Designing a minibinder against a leucine-rich repeat protein

The binder covers a surface made of an exposed strand edge, the loops at either end of it, and a neighboring helix with a largely hydrophobic face. This surface belongs to the target, leucine-rich repeat-containing protein 45-like isoform X1 from Euteleostomi.

The target sequence, which may be a single domain of that protein, is: MEDFRRTYLRLCKESGVEPQESMVARLQGGGAQGSSLDLSGQSLSAETCSVLARAFQRDTVFTEVLLSDCMLSEEGAKVLLSGLSGNTTVKVLDLKGNNLRSTGAEVLGKLLALNKTLRR

The starting design, an 83-residue minibinder, is: SDEDLSLDEVEDLVTRAVRRLARYLDRMGPDAGVRFVRDEEEGILLLVLEGDDEEADEVAALWNRAMRALYAYRRRERERERQ

Modelled complex:
């Protein structure tokens, strides 16, 4: 079994993304425990969101993904949700406090509606 | 019944749900509580809005109604194709 910190670092390297040191510290400090990924309060760059999206496309062990107060940009939220559209293991996704606006809601709706039910 | 909606009716319902959520999030501002919780029986992601007011309940209900109608439409299409 590979811990999620190692997965994050490997995907950053594969994607040409500089790892966020604060993200590495969070993952070492218990941000990923069992089936819960709790990054609440951790600022997530759009590039880190892209790396996380790639991880979620592989159906990780996480059933709970908590991203409260992560300072998500619209692009970051978009790529995370795109990565979750094919995921079947996540049961709870918490996006509280990320300043989602009407544009984010429209992107969110289109991506979730396309999640294996509507194509095109 | 929502289980009998045509594709056009489902798309209209989804469009309306998205617009209601967009207006709600614009009104609530940066701290709006948005969560998705998977319904274990049907596998759909249901919207949960933090807030104990009537608008949050109505917005979430409309969204979840749209998602259920969408999943029901797809189930009918798969059954029709098997016949």
């Amino acid at each position: 079994m590979e811990d999620f910190r190692r997965t994050y670092l490997r995907l950053c390297k594969e994607s040409g993304v500089e790892p966020q040191e604060s993200m590495v510290a969070r993952l070492q400090g218990g941000g990923a425990q069992g089936s819960s990924l709790d990054l609440s309060g951790q600022s997530l760059s759009a590039e880190t969101c892209s790396v996380l999206a790639r991880a979620f496309q592989r159906d990780t062990v996480f059933t709970e993904v908590l991203l409260s107060d992560c300072m998500l940009s619209e692009e970051g939220a978009k790529v995370l949700l795109s990565g979750l559209s094919g995921n079947t293991t996540v049961k709870v996704l918490d996006l509280k406090g990320n300043n989602l606006r009407s544009t984010g809601a429209e992107v969110l709706g289109k991506l979730l509606a396309l999640n294996k039910t509507l194509r095109r | 019944s929502d289980e009998d909606l045509s594709l056009d009716e489902v798309e209209d319902l989804v469009t309306r749900a998205v617009r209601r959520l967009a207006r709600y999030l614009d009104r609530m501002g940066p701290d709006a509580g948005v969560r998705f919780v998977r319904d274990e029986e049907e596998g759909i992601l249901l919207l949960v809005l933090e807030g104990d007011d009537e608008e949050a309940d109505e917005v979430a209900a409309l969204w979840n109604r749209a998602m259920r109608a969408l999943y029901a439409y797809r189930r009918r299409e798969r059954e029709r194709e098997r016949q």

All structures and binding effects here are computed rather than measured, so they may be mistaken. The binder's first strand pairs with the target's strand, while its two helices meet the target's helix and the residues around it. Each round makes one or more replacements in the baseline, meaning the best design so far, and only a predicted improvement is carried forward.

Binder R35 rests against target D94, while binder V37 and R74 graze target K91 and T117, respectively. Is R35H/V37D/R74F a predicted upgrade over the starting design? No, it is a large downgrade in the model. The binder can no longer be placed reliably. Aspartate tends to suit strands poorly, but no single replacement can be blamed.

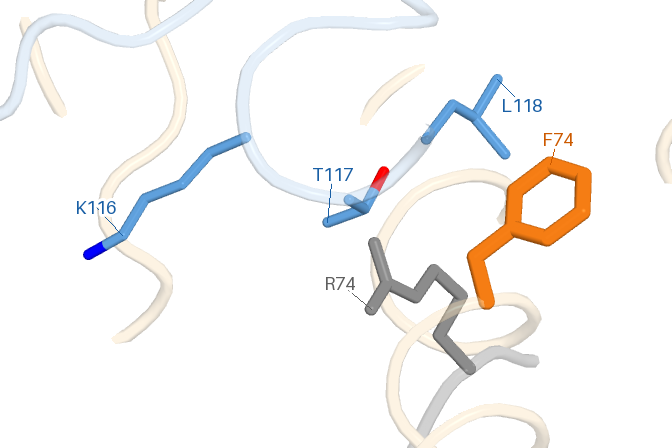
R74F near target K116, T117 and L118, with the old side chain in gray, the new one in orange and the target's residues in blue. Each close-up shows one of several predicted models, with close polar atoms joined by dashes; the text counts only contacts that most of the models share.

Binder V34, in the first strand, forms a backbone hydrogen bond with target L95 and leans on target L100. Is V34R likely to hurt the interaction? Yes, it is expected to hurt badly. No dependable bound structure emerges, plausibly because a long, charged side chain fits poorly where a compact one meets a leucine.

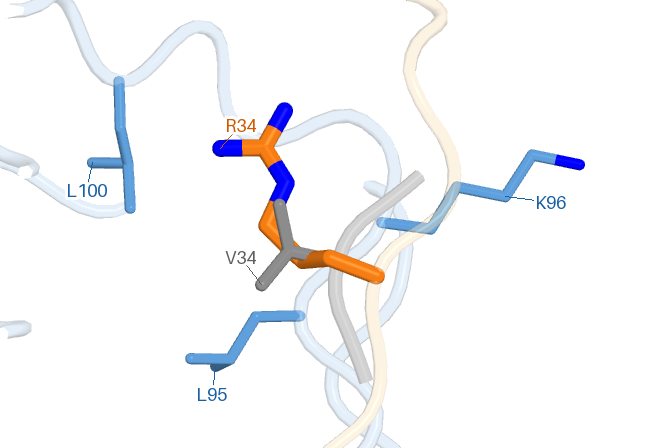
V34R beside target L95, K96 and L100.

Binder L25 sits against target L100 and R101. Binder L7 just reaches target L118, and binder W63 skims target L108, G109 and L112. Can the L7F/L25I/W63F variant out-bind the baseline? No, it is predicted to fall short. Its position on the target is uncertain. These helix residues all stay hydrophobic, which suggests that shape matters too.

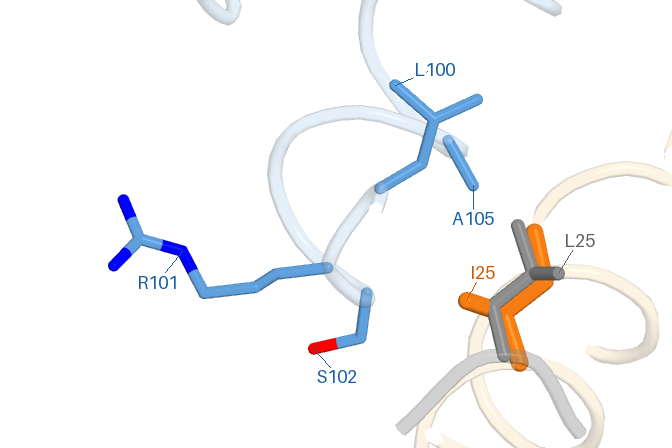
L25I with target L100, R101, S102 and A105.

Binder L45, in the second strand, has only a glancing contact with target V90. Is it true or false that L45I would cost some binding? True, binding is lost in the prediction. The complex is too uncertain for its contacts to explain why.

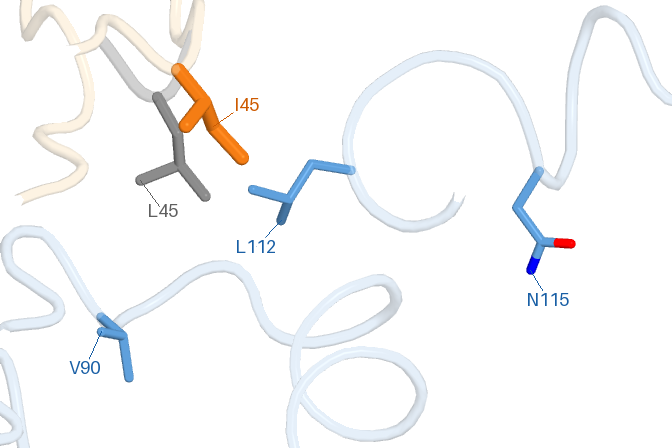
L45I near target V90, L112 and N115.

Binder L70, in the second helix, presses against target A113 and L118. Is it correct to say that L70A outperforms the baseline? Correct, it is predicted to bind far better, and it becomes the baseline. A70 keeps the contact with target A113 but not L118. Binder M67 now meets target L112 and A113, while binder E40 loses its salt bridge to target K91. The smaller side chain may let the helix settle more comfortably against the target.

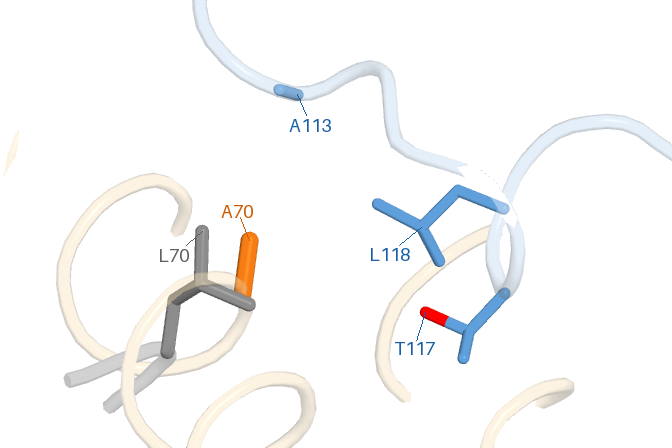
L70A with target A113, T117 and L118.

Binder F36, in the first strand, pairs its backbone with target L93 and sets its ring among target L93, L95, L108 and L112. Does F36L leave affinity unchanged? No, predicted affinity increases, and F36L joins L70A in the baseline. L36 keeps the backbone bond and the contacts with target L93 and L108, and binder V18 gains one with target A105. Leucine reaches less of this hydrophobic patch but may fit it with less strain than a rigid ring.

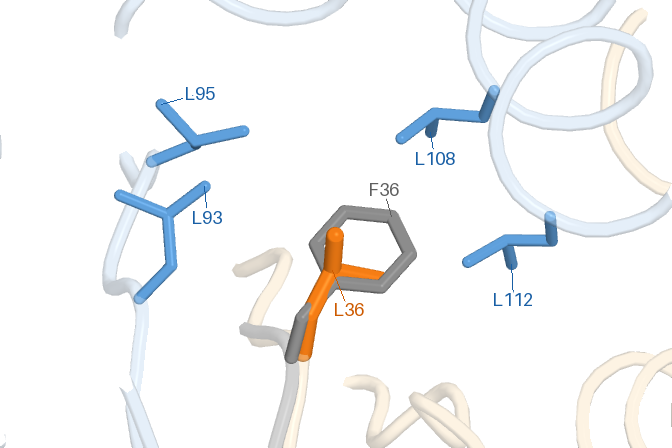
F36L among target L93, L95, L108 and L112.

Farther along that strand, binder R38 hydrogen-bonds to the backbone of target N87 and V90, lies against target T88 and K91, and pairs its own backbone with K91. Is R38L an upgrade for binding? No, it is a predicted downgrade. L38 retains only the interactions with target K91. The likely cost is the hydrogen bonding to the loop, which a leucine side chain cannot supply.

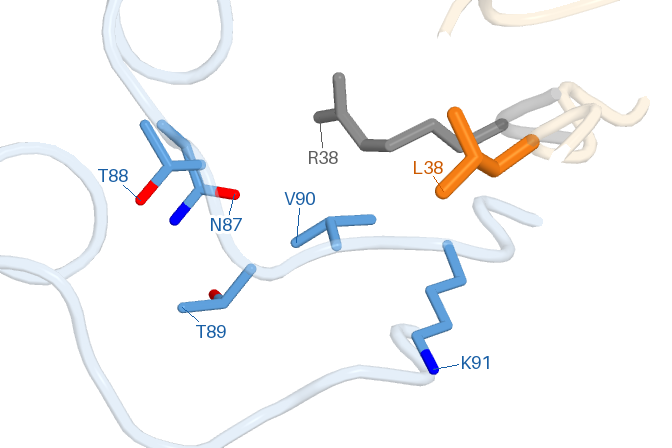
R38L beside target N87, T88, T89, V90 and K91.

Binder L36 bonds to the backbone of target L93 and nestles against target L93 and L108. Is L36Y likely to hurt the interaction? Yes, the model expects severe harm. It finds no trustworthy placement for the binder. Since phenylalanine is tolerated here, the trouble may be tyrosine's hydroxyl, which adds length and polarity among leucines.

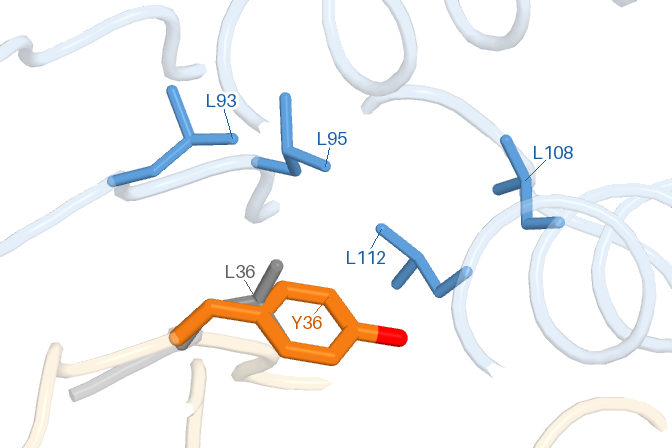
L36Y among target L93, L95, L108 and L112.

Binder R35 lies against D94 on the target's strand. Can R35K out-bind the baseline? No, the two roughly tie in the prediction, so arginine stays. K35 touches target V92 as well as D94, and one long, positive side chain appears to stand in for the other.

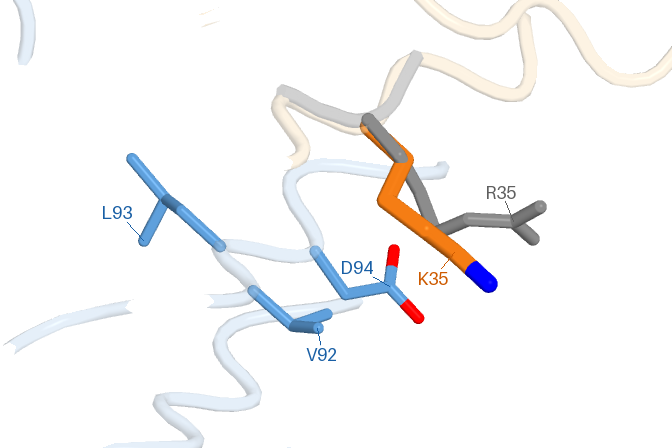
R35K with target V92, L93 and D94.

Binder L25 covers target L100 and R101, binder D31 sits in a loop near the like charge of target D69, and binder R38 holds the target loop from N87 to K91. Is it true or false that L25N/D31I/R38T would cost binding? True, the computed loss is large. No reliable complex is found. Removing a hydrophobic side chain and the arginine together may outweigh any relief of charge repulsion.

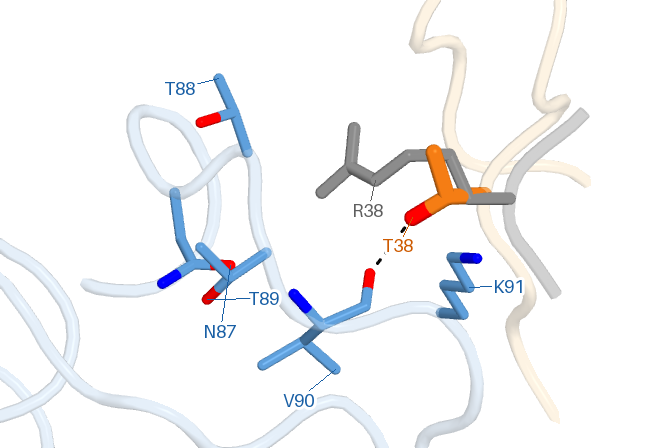
R38T beside target N87, T88, T89, V90 and K91.

Binder L21, in the first helix, contacts target A105, with binder D31 still near target D69 and binder R38 on the same target loop. Is it correct to say that L21R/D31N/R38F outperforms the baseline? Incorrect, it is predicted to underperform by a wide margin. The binding arrangement is unresolved. A charge at a hydrophobic contact and the loss of arginine's hydrogen bonds are both possible causes.

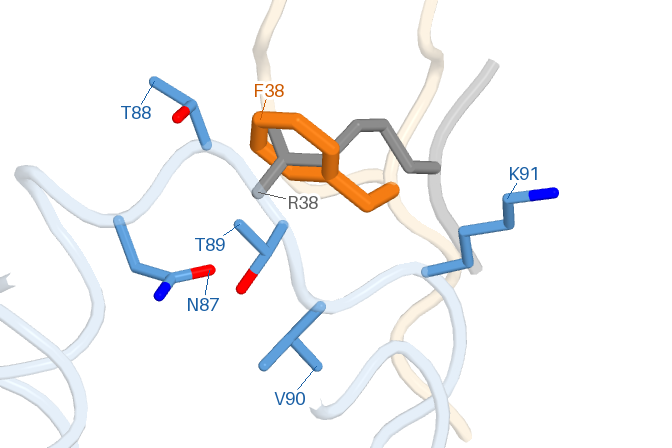
R38F beside target N87, T88, T89, V90 and K91.

The side chain of binder L36 occupies the space by target L93 and L108. Does L36A leave affinity intact? No, predicted affinity drops sharply. A36 keeps only the backbone bond to target L93, and binder V34 comes away from target L100. Binder R35 gains a salt bridge with target D94, and binder R74 gains a hydrogen bond to the backbone of target A113 and a contact with L118. These apparently cannot make up for an underfilled hydrophobic patch.

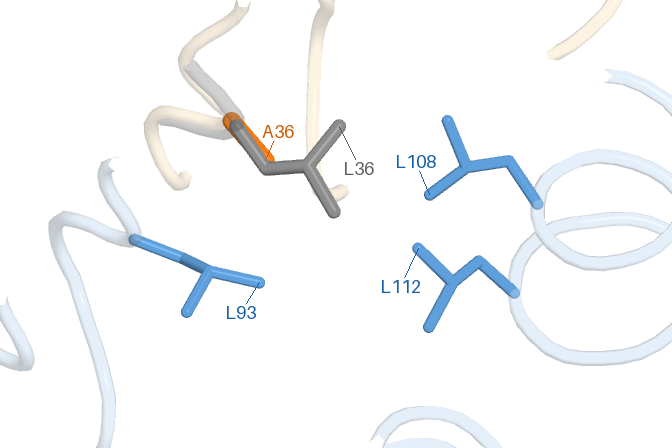
L36A with target L93, L108 and L112.

Binder R74, in the second helix, is close to the like charge of target R119. Is R74Q an upgrade for binding? No, it is a sideways move in the model and is not kept. Q74 only brushes target T117, and the repulsion it removes seems to matter little.

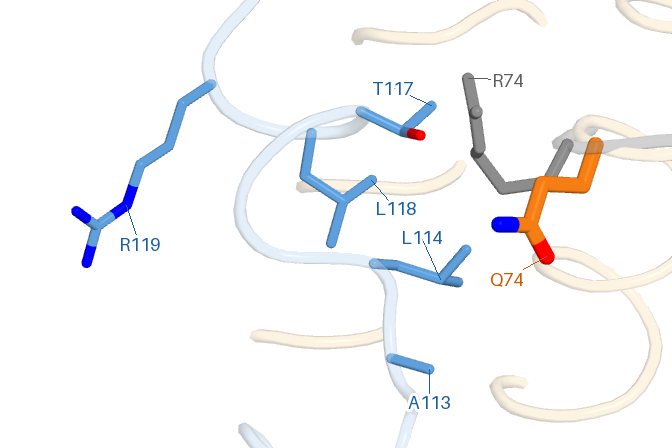
R74Q near target A113, L114, T117, L118 and R119.

Binder L25 projects from the first helix onto target L100 and R101. Is L25F likely to hurt the interaction? Yes, it is predicted to weaken it. F25 keeps those contacts and adds target A105 and L108, and binder R74 bonds to the backbone of target A113. However, binder V34 loses target L100, so the ring may win its contacts by crowding a neighbor.

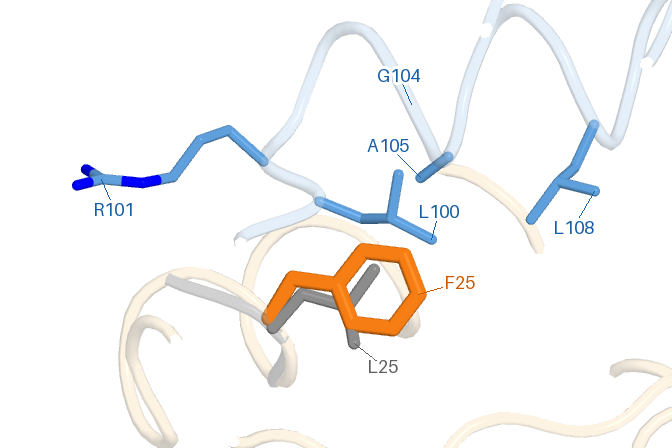
L25F with target L100, R101, G104, A105 and L108.

Binder L21 rests on the small side chain of target A105. Can L21M out-bind the baseline? No, the prediction is about a tie, and leucine stays. M21 makes the same contact, and binder L25 now also reaches target A105. Either flexible hydrophobic residue seems adequate at position 21.

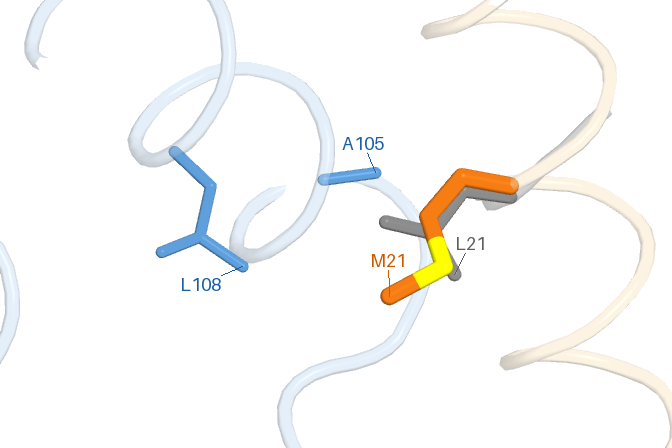
L21M near target A105 and L108.

Binder L25 touches both L100 and R101 in the target's loop. Is it true or false that L25I alone would cost binding? True, the modelled loss is large. I25 keeps target R101 but not L100. Binder V34 also loses target L100, and binder P30 loses its backbone bond to target N99, although binder R74 gains target L118. Isoleucine branches closer to the backbone than leucine, which may upset the fit along this whole loop.

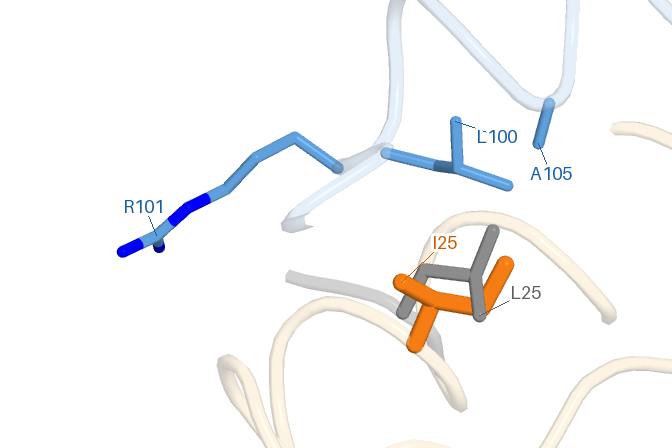
L25I with target L100, R101 and A105.

In the binder's first helix, T15 has no lasting target contact and V18 meets target A105 and E106. In its second helix, M67 lies on target L112. Is it correct to say that T15R/V18I/M67A outperforms the baseline? Correct, it is predicted to bind better, and all three replacements are carried forward. I18 extends to target G109, R15 still has no lasting contact, and A67 only grazes target L112. Binder V14 gains target L112, and binder L25 gains target A105. The first helix may sit more snugly, but the credit cannot be divided among the replacements.

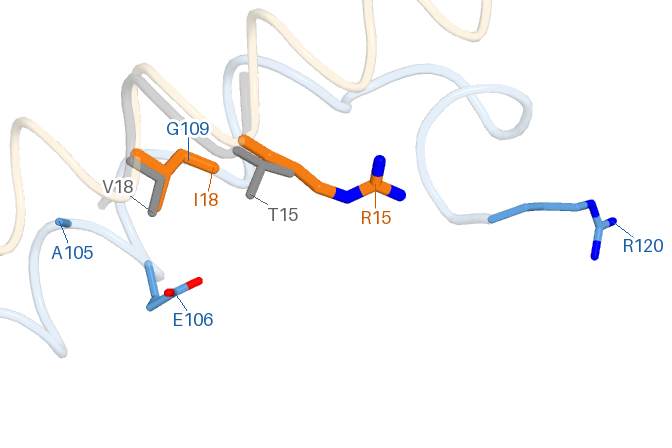
V18I and T15R with target A105, E106, G109 and R120.

Binder L25 now contacts target L100, R101 and A105, binder R38 still bonds to the backbone of target N87 and V90, and binder E40, in a loop, has no steady partner. Does L25F/R38S/E40N leave affinity intact? No, computed affinity falls steeply. F25 adds target L108, S38 keeps only its interactions with target K91, and N40 stays unengaged. Binder V34 trades its side-chain contact with target L100 for L95, binder D26 loses its bond to the backbone of target S102, and binder Y73 and R74 reach target L114. Crowding at position 25 and the lost loop bonds at position 38 probably add up.

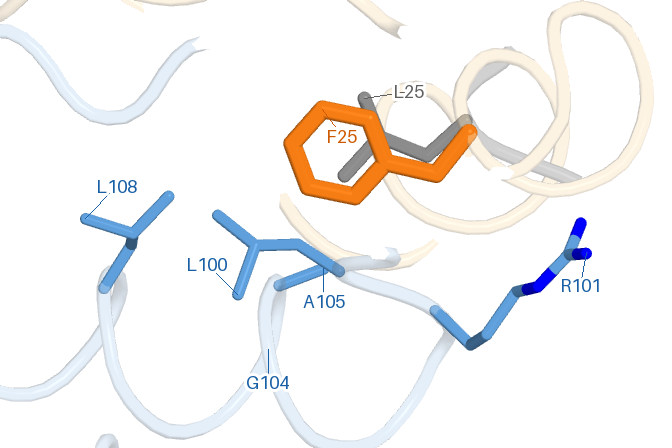
L25F with target L100, R101, G104, A105 and L108.

The best design overall is T15R/V18I/F36L/M67A/L70A. It is predicted to bind far better than the start, and its interface is modelled with confidence. Its sequence is: SDEDLSLDEVEDLVRRAIRRLARYLDRMGPDAGVRLVRDEEEGILLLVLEGDDEEADEVAALWNRAARAAYAYRRRERERERQ

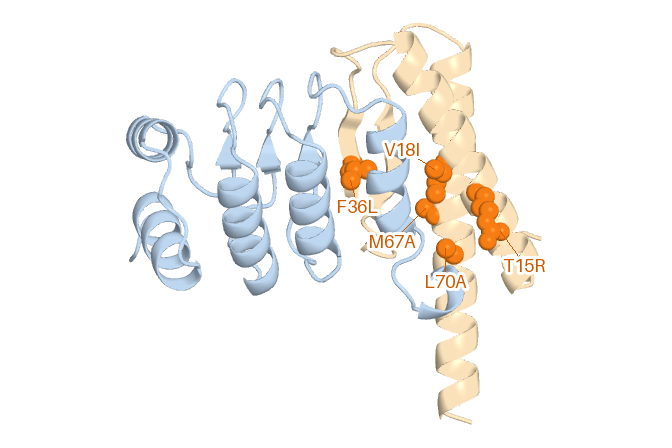
The whole final complex, with the target in pale blue, the binder in pale orange and the side chains that differ from the start as orange spheres.

The predictions favor a binder whose backbone, at positions 30, 32, 34, 36 and 38, pairs with the target between K91 and N99. Along that stretch they favor valine at 34 against target L100, leucine at 36 against target L93 and L108, and arginine at 38 to hydrogen-bond with the target's loop. At binder position 36, phenylalanine is second best, while alanine and tyrosine fare far worse. Binder D26 and E50 add polar contacts with target S102 and K96, respectively, though neither is tested.

On the binder's helices, the predictions favor leucine at 25, leucine or methionine at 21, and a small residue at 70. Isoleucine at 18 and alanine at 67 are favored as a set with arginine at 15, in a design where binder V14 and W63 cover target L112. Lysine at binder position 35 and glutamine at 74 make little predicted difference. The models argue against arginine at 34, isoleucine or phenylalanine at 25, isoleucine at 45, giving up the arginine at 38, and gaining new contacts at the expense of the fit around target L100.